# Reading a nanobody interface on a PRD domain, one mutation at a time

The target is a PRD domain-containing protein from Bacillaceae, and the binder is a nanobody. PRD domains are best known from bacterial proteins that regulate sugar use. Structures and binding effects alike are computed here, not measured.

Target sequence: MVQVQERLKILLEANVITKEASKIAAEAADRLGAQAPQAPLDMLITHLATALTRLERGEELEAPPESMFKEVQQSVYLQNAMEEIRWVENRLGSILPEKEQKFLQLHYVSNFQQMGGRSL

Starting nanobody: QVQLQESGGGLVQPGGSLRLSCAASGRTIRDDYSSWFRQAPGKEREFVAVANDADYFIFYADSVQGRFTVSRDDAKNTVYLQMNSLKPEDTAVYYCAIADSLGPLDDTAYWGQGTQVTVSA

Co-folded model of the target and the binder:
């Protein structure tokens, strides 16, 4: 994922994300493989890296819109998203705050919708 | 101030298609999250779709994925909802909403007045 690494490098140089967040986010990108569409993958990985950075810096995030989160919970992709988030938590060595988990679920489901679903 | 005007609703048979438009004025929507909600009589307003092209973000309610597509035309400052394979349960008033982030979409987004879509045999 050359373009993901370039994206993360830009964010790191701008001090938007930390080194540890960049490393974990790059590994998360590799898990999704070469078939992931580039732009949605960049967005997902950016949100993951900034979420991990917020955790390191003790910063807080607003919860995602409840109307959207209800749809995440009904998605056929929820289990795939949870598998990825559990991997991130294991790699991190801790559980992510609830609000960060909710936003990551939304972003992973959105990414899987674009990977597995084709607009007809 | 900021105004959103939906149009393109109407009566259509099951299996048919409609394209809704949401024209914005008073604000350039290029960097906004643009979304669609709907409300059937006696029901709560429910999320349909959201997109932000600058952030490469798009997300659909499970019930419309594969049938509905959000798009926009920045030159016309207009958001679209292409609705295909329409079903009677899609009957509702459809609302456009825009915000500069996902957080405000439930609370402080700008909203249109709605356009009626009726799917009836």

Residues are numbered sequentially along each chain as shown, not by an antibody scheme.

The starting design lies across several target helices and the loops beside them. Its CDR2 does much of the work. Y56 touches A39, F57 sits against L106, H107 and S110, and F59 reaches a broad patch formed by M68, E71, V72, L106, V109, S110 and Q113. The backbone of I58 hydrogen-bonds to S110, and that of Y60 to Q113. From CDR3, L102 rests on P65, M68 and F103, L105 meets M68, and the D106 side chain hydrogen-bonds to S67 and to the backbone of E66. Framework residues F47, A61, D62 and Q65 fill in the edge, where the binder's E46 also lies near the target's E71, a pairing of like charges.

Each question below changes the parent, meaning the best design so far. Try to answer before reading on.

## The centre of CDR2: positions 59 and 57

Summarise the predicted binding consequence of the F59L variant for the target.

Essentially unaltered binding is predicted, so the parent stays as it was. In the parent, F59 spreads over seven target residues. L59 keeps only V72, V109 and S110, and nearby I58 loses its contact with Q114. Leucine is smaller than phenylalanine and not aromatic, but it is still greasy. That shared character may be why the smaller footprint carries no clear predicted cost.

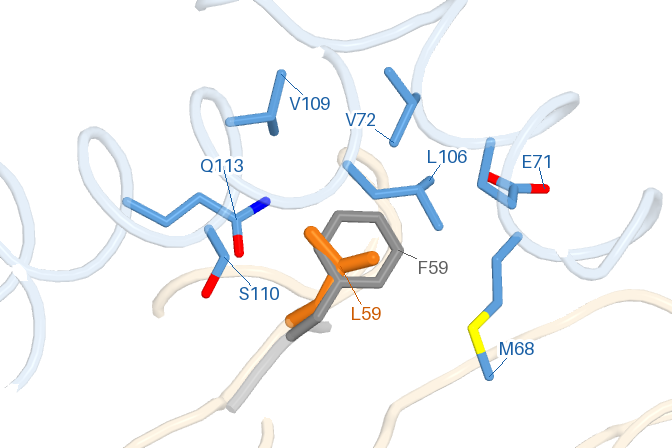
Close-up of F59L, with target residues M68, E71, V72, L106, V109, S110 and Q113; the old side chain is gray, the new one orange and the target's residues blue. In every panel, a dashed line is a polar contact in that particular model; a bond that most other predictions lack is treated as absent in the text.

Is predicted binding to the target preserved in the F57K variant?

No, it is greatly reduced, and F57 remains in the parent. F57 lies against the target's L106, H107 and S110, a contact that suits an aromatic ring. For K57 the model offers no placement that can be trusted, so its new contacts cannot be described. A likely reason for the loss is that lysine puts a positive charge where the parent has a greasy ring beside L106.

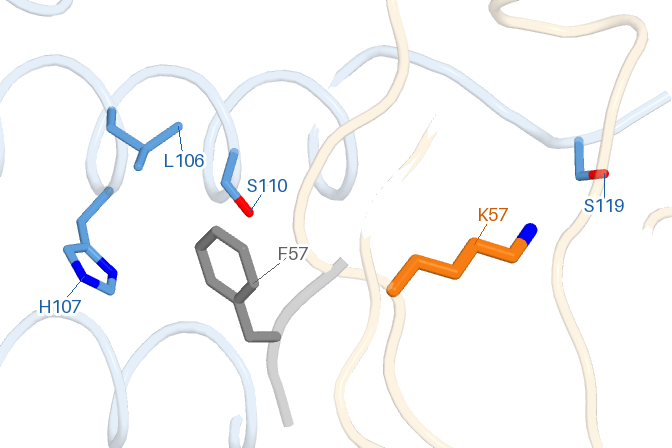
Close-up of F57K, the variant laid onto the earlier design's pose, with target residues L106, H107, S110 and S119.

## The CDR3 leucine and the start of CDR2: positions 102 and 56

Does L102S do anything to predicted binding at all?

Yes, it weakens it, and the parent keeps L102. The leucine rests on P65, M68 and F103 of the target, a largely nonpolar group. S102 has no lasting contact there. Elsewhere, D55 gains a hydrogen bond to H47, while I58 loses Q114 and the backbone of E71 loses its hydrogen bond from D62. The simplest inference is that serine is too small and too polar to replace leucine's greasy contact.

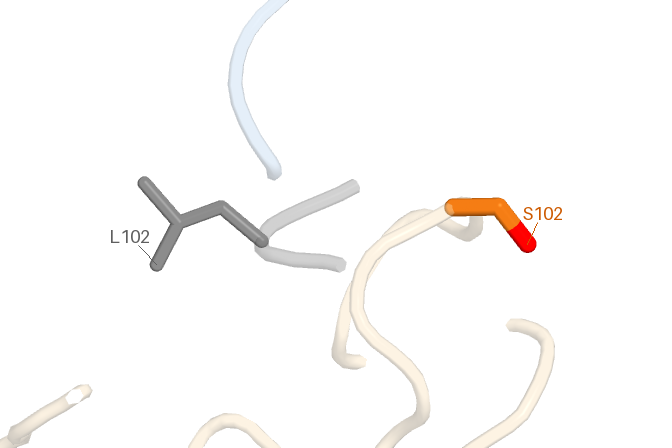
Close-up of L102S, the old binder laid onto the new pose, with no target residue close enough to be drawn.

Does the double mutation Y56W, L102D weaken or strengthen predicted binding to the target?

It weakens it severely, so neither mutation is carried forward. In the parent, Y56 touches A39 and L102 sits on P65, M68 and F103. In the variant, W56 meets M43 instead, D102 only grazes E62, and the whole binder shifts on the target. F47 loses S67 and D55 loses M43, although Q65 gains a hydrogen bond to the backbone of Q113. Placing an acid near the target's acidic E62 is a plausible part of the problem. The two mutations came together, however, so the share due to tryptophan is unknown.

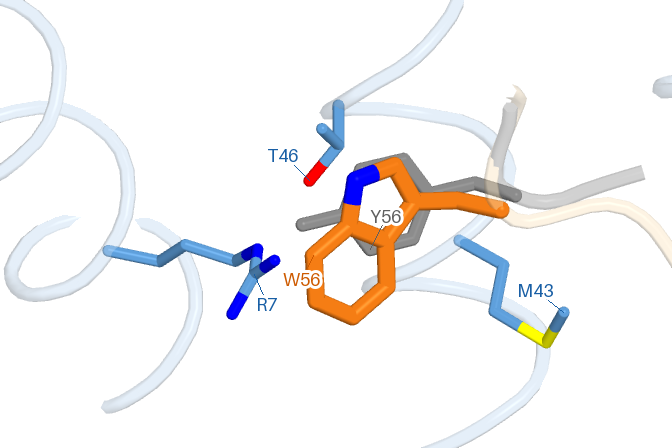
Close-up of Y56W, the old binder laid onto the new pose, with target residues R7, M43 and T46.

## The polar end of CDR3 and the broad CDR2 patch: positions 106 and 59

Would D106H be considered an affinity-maturing change, as far as prediction goes?

No, it erodes predicted affinity badly, and D106 stays in the parent. The aspartate side chain makes two hydrogen bonds, one to S67 and one to the backbone of E66. H106 has no reliably modelled position, so neither bond can be assumed to survive. Histidine replaces a compact acid with a larger ring, and that change of size and charge may be what this spot does not accept.

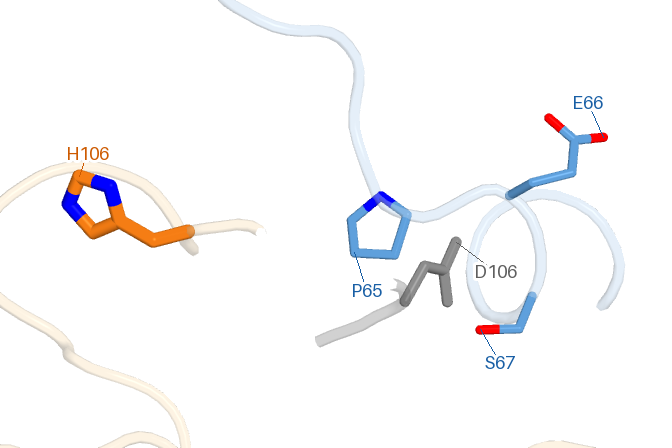
Close-up of D106H, the variant laid onto the earlier design's pose, with target residues P65, E66 and S67.

Summarise the predicted binding consequence of the F59W variant for the target.

Binding is predicted to be strongly reduced, and the parent keeps F59. The phenylalanine already covers the patch from M68 and E71 across to V109 and Q113. W59 is not placed with any confidence, so there is no dependable new contact to set against that loss. Tryptophan is aromatic too, but bulkier. Since the smaller leucine was tolerated here, excess size is a reasonable suspect.

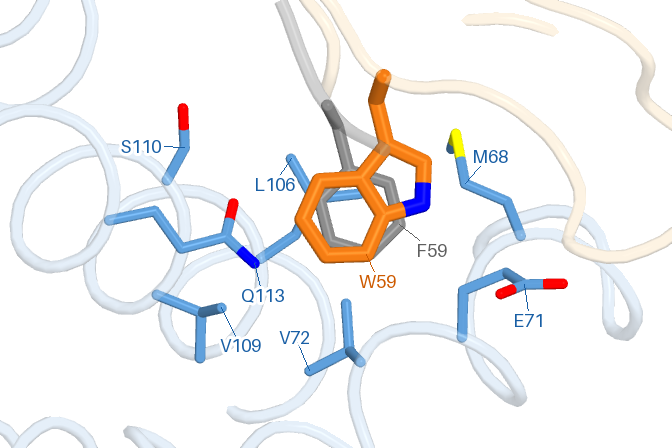
Close-up of F59W, with target residues M68, E71, V72, L106, V109, S110 and Q113.

Is predicted binding to the target preserved in the D106S variant?

Yes, essentially preserved, though not improved, so D106 remains. This is surprising on contacts alone. S106 makes no lasting contact, which means that both of the aspartate's hydrogen bonds, to S67 and to the backbone of E66, are gone. D55 also loses its touch on M43. The contacts do not explain why the predicted cost is so small. They do suggest that aspartate's two bonds add little overall.

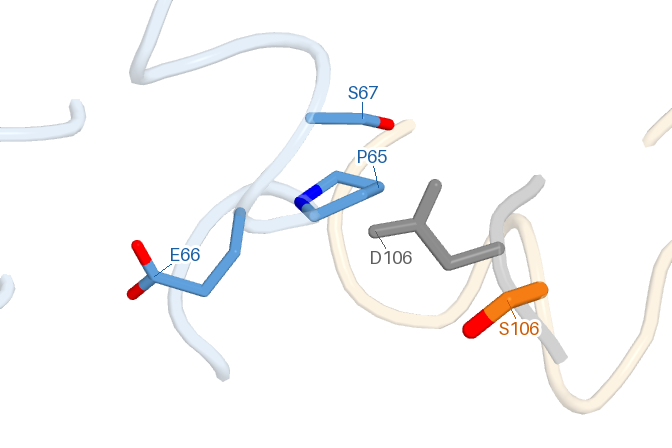
Close-up of D106S, with target residues P65, E66 and S67.

Does D106E do anything to predicted binding at all?

Yes, it strengthens it, and E106 becomes part of the parent from here on. The contact list alone would not have foretold this. E106 keeps the hydrogen bond to S67 but gives up the one to the backbone of E66, and I58 loses Q114. Glutamate has the same charge as aspartate on a longer side chain. That extra reach may suit the site better, though the contacts do not show how.

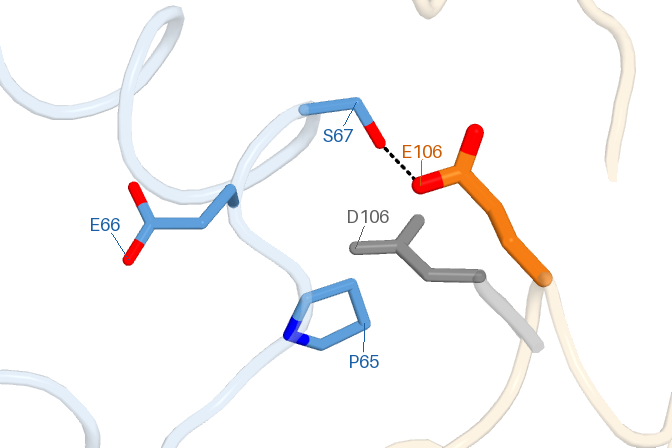
Close-up of D106E, with target residues P65, E66 and S67.

## CDR2 in pairs: positions 56, 58 and 59

Does the double mutation Y56L, I58G weaken or strengthen predicted binding to the target?

It weakens it severely, and the parent, now carrying E106, is unchanged. In this parent Y56 lies on A39, P40 and M43, while the backbone of I58 hydrogen-bonds to S110. Neither L56 nor G58 can be placed with confidence. Leucine lacks tyrosine's aromatic ring and hydroxyl, and glycine has no side chain and loosens the backbone. Either could matter, and the pair does not tell them apart.

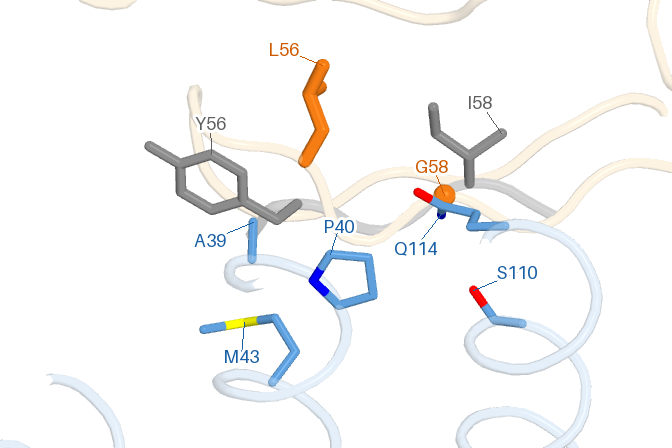
Close-up of Y56L, I58G, with target residues A39, P40, M43, S110 and Q114.

Would the pair Y56L, F59N be considered an affinity-maturing change by prediction?

No, it erodes predicted affinity heavily, and both aromatic residues stay. Y56 holds the A39, P40 and M43 surface, and F59 covers the wide patch around V72, L106 and V109. Both replacements lack a trustworthy position. Asparagine is small and polar, a poor match for that mostly greasy patch, so it probably contributes to the loss. Y56L changed at the same time, and the blame cannot be divided.

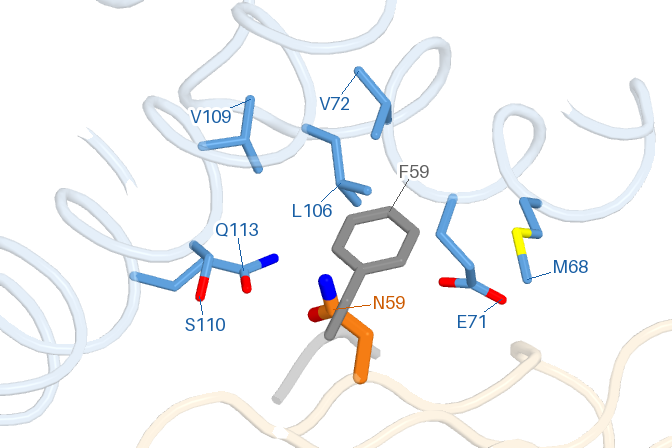
Close-up of F59N, with target residues M68, E71, V72, L106, V109, S110 and Q113.

## Across the loops: positions 55, 103, 30 and 58

Summarise the predicted binding consequence of the D55S, G103Y variant for the target.

Binding is predicted to be about unaltered, so neither mutation is kept. D55 touches M43 in the parent, and S55 hardly does. G103 only brushes the target's E62 to P65 stretch and F103, whereas Y103 settles on A63, P64 and P65. I58 regains Q114, but L102 loses F103 and L105 loses M68. The new tyrosine contacts may be offset by those losses, which would fit a flat result for the pair.

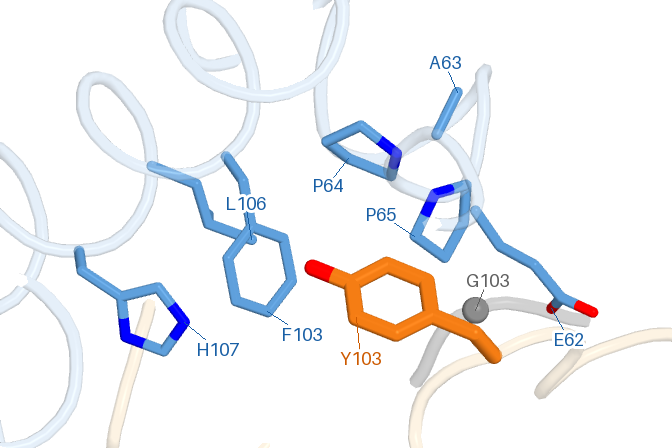
Close-up of G103Y, with target residues E62, A63, P64, P65, F103, L106 and H107.

Is predicted binding to the target preserved in the R30G, I58L variant?

Yes, essentially preserved, with no gain that would change the parent. R30, in CDR1, has no lasting contact with the target, and neither does G30. L58 keeps the backbone hydrogen bond to S110 and adds a contact with Q114. Leucine and isoleucine are equally greasy and alike in size, so a small effect at position 58 is unsurprising. The extra touch on Q114 brings no visible predicted benefit.

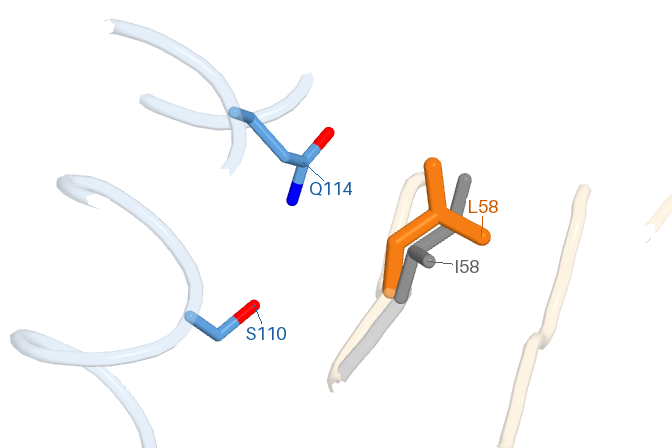
Close-up of I58L, with target residues S110 and Q114.

## The polar end of CDR3 again: position 106

Does E106Y do anything to predicted binding at all?

Yes, it weakens it, and the parent retains E106. The glutamate hydrogen-bonds to S67. Y106 drops that bond and lies against P65 instead. I58 gains Q114, while L105 loses M68. A tyrosine beside a proline is often a favorable pairing, but here it does not make up for the change. The loss of the acid and its bond to S67 is a likely reason.

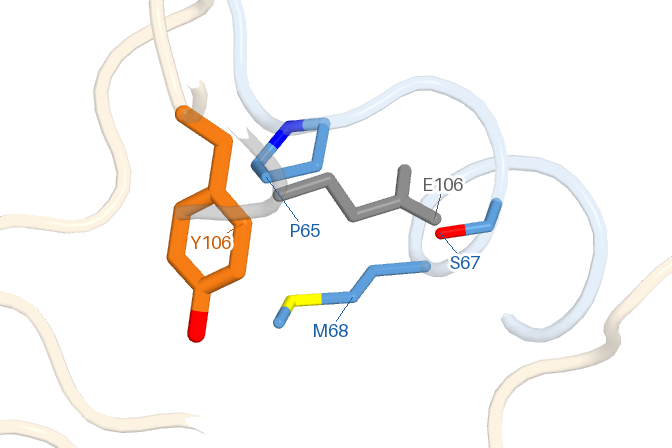
Close-up of E106Y, with target residues P65, S67 and M68.

Does E106A weaken or strengthen predicted binding to the target?

It weakens it, so E106 stays once more. Alanine is too short and nonpolar to replace the glutamate's hydrogen bond to S67, and A106 makes no lasting contact. D55 also loses M43 and L102 loses F103, although I58 picks up Q114. As with tyrosine, the result fits a useful role for the longer acid, beyond what aspartate provided.

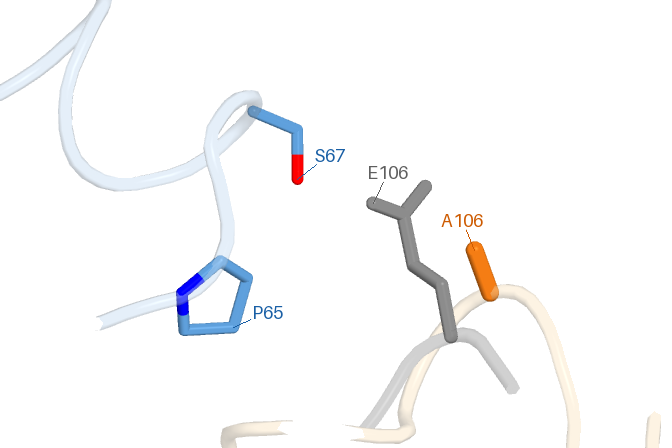
Close-up of E106A, with target residues P65 and S67.

## The edges of CDR2 and CDR3: positions 56, 58 and 103

Would Y56V be considered an affinity-maturing change by prediction?

No, it erodes predicted affinity, and Y56 is retained. This time position 56 changes alone. V56 still touches A39 and M43 but loses P40, and its backbone hydrogen-bonds to Q114. Q65 gains a hydrogen bond to Q113, while D62 loses its contacts with Q74, S75 and the backbone of V76. Valine is smaller and has no ring, so it probably fills the space beside A39, P40 and M43 less well than tyrosine.

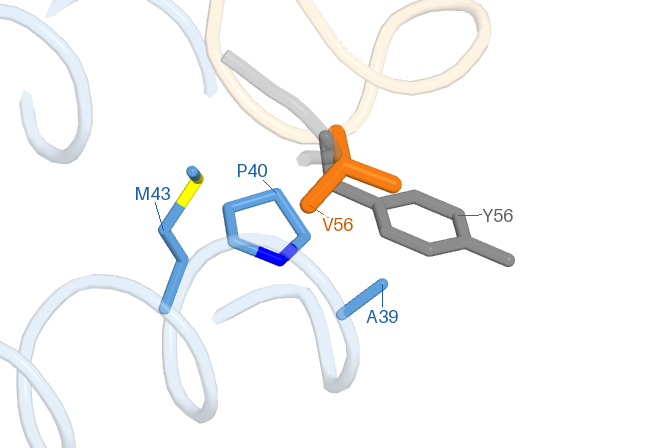
Close-up of Y56V, with target residues A39, P40 and M43.

Summarise the predicted binding consequence of the I58T, G103S variant for the target.

Enhanced binding is predicted, and both mutations join E106 in the parent. T58 keeps the backbone hydrogen bond to S110. S103, like G103, only skims E62, A63 and P65. Two contacts disappear, D55 with M43 and L102 with F103. Both new side chains are small and polar, which may suit the edge of the interface, but the contacts do not explain the gain. Nor can it be assigned to one mutation.

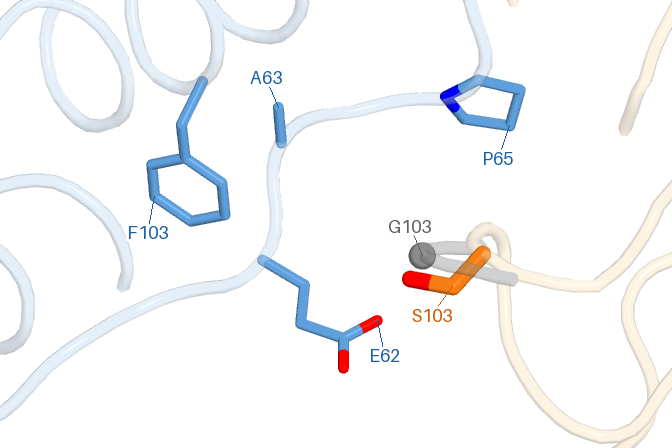
Close-up of G103S, with target residues E62, A63, P65 and F103.

## The final design and what this target wants

The best design overall carries D106E, I58T and G103S, and is predicted to bind better than the starting nanobody. Its modelled interface is held with moderate confidence.

Final nanobody: QVQLQESGGGLVQPGGSLRLSCAASGRTIRDDYSSWFRQAPGKEREFVAVANDADYFTFYADSVQGRFTVSRDDAKNTVYLQMNSLKPEDTAVYYCAIADSLSPLEDTAYWGQGTQVTVSA

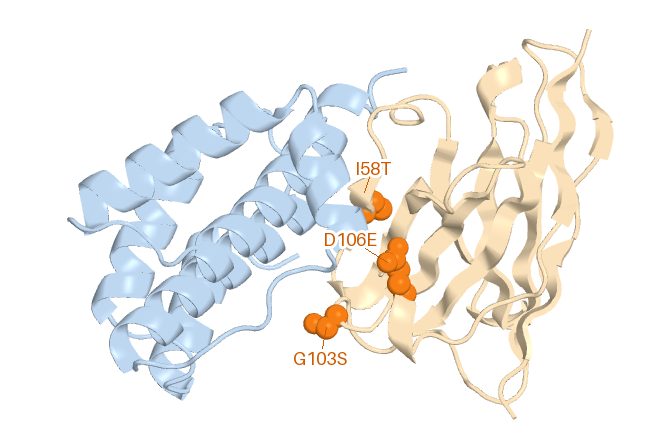
The whole final complex, target pale blue and binder pale orange, with the side chains that differ from the start as orange spheres.

The predictions favor a greasy, largely aromatic CDR2 against the target's helices. Position 57 wants phenylalanine beside L106, H107 and S110, and lysine should be avoided. Position 59 wants a greasy side chain no bulkier than phenylalanine. Leucine serves about as well and tryptophan does not, while asparagine is discouraged only by a paired result. Position 56 favors tyrosine against A39, P40 and M43. Valine alone is worse, and leucine and tryptophan appeared only in pairs that did badly.

In CDR3, position 102 wants leucine over M68, since serine weakens predicted binding and aspartate featured in a damaging pair. Position 106 favors glutamate near S67. Aspartate and serine rank below it and about level with each other, alanine and tyrosine are worse than glutamate, and histidine is the one to avoid most.

Position 58 keeps its backbone bond to S110 with isoleucine, leucine or threonine, while glycine is doubtful. Threonine there and serine at 103 are favored as a pair, not proven singly. The D55 contact with M43 looks dispensable, having vanished even in the final design.

The broader lesson is to protect the greasy core first, then tune the polar edge, and not to judge a mutation by its number of contacts alone.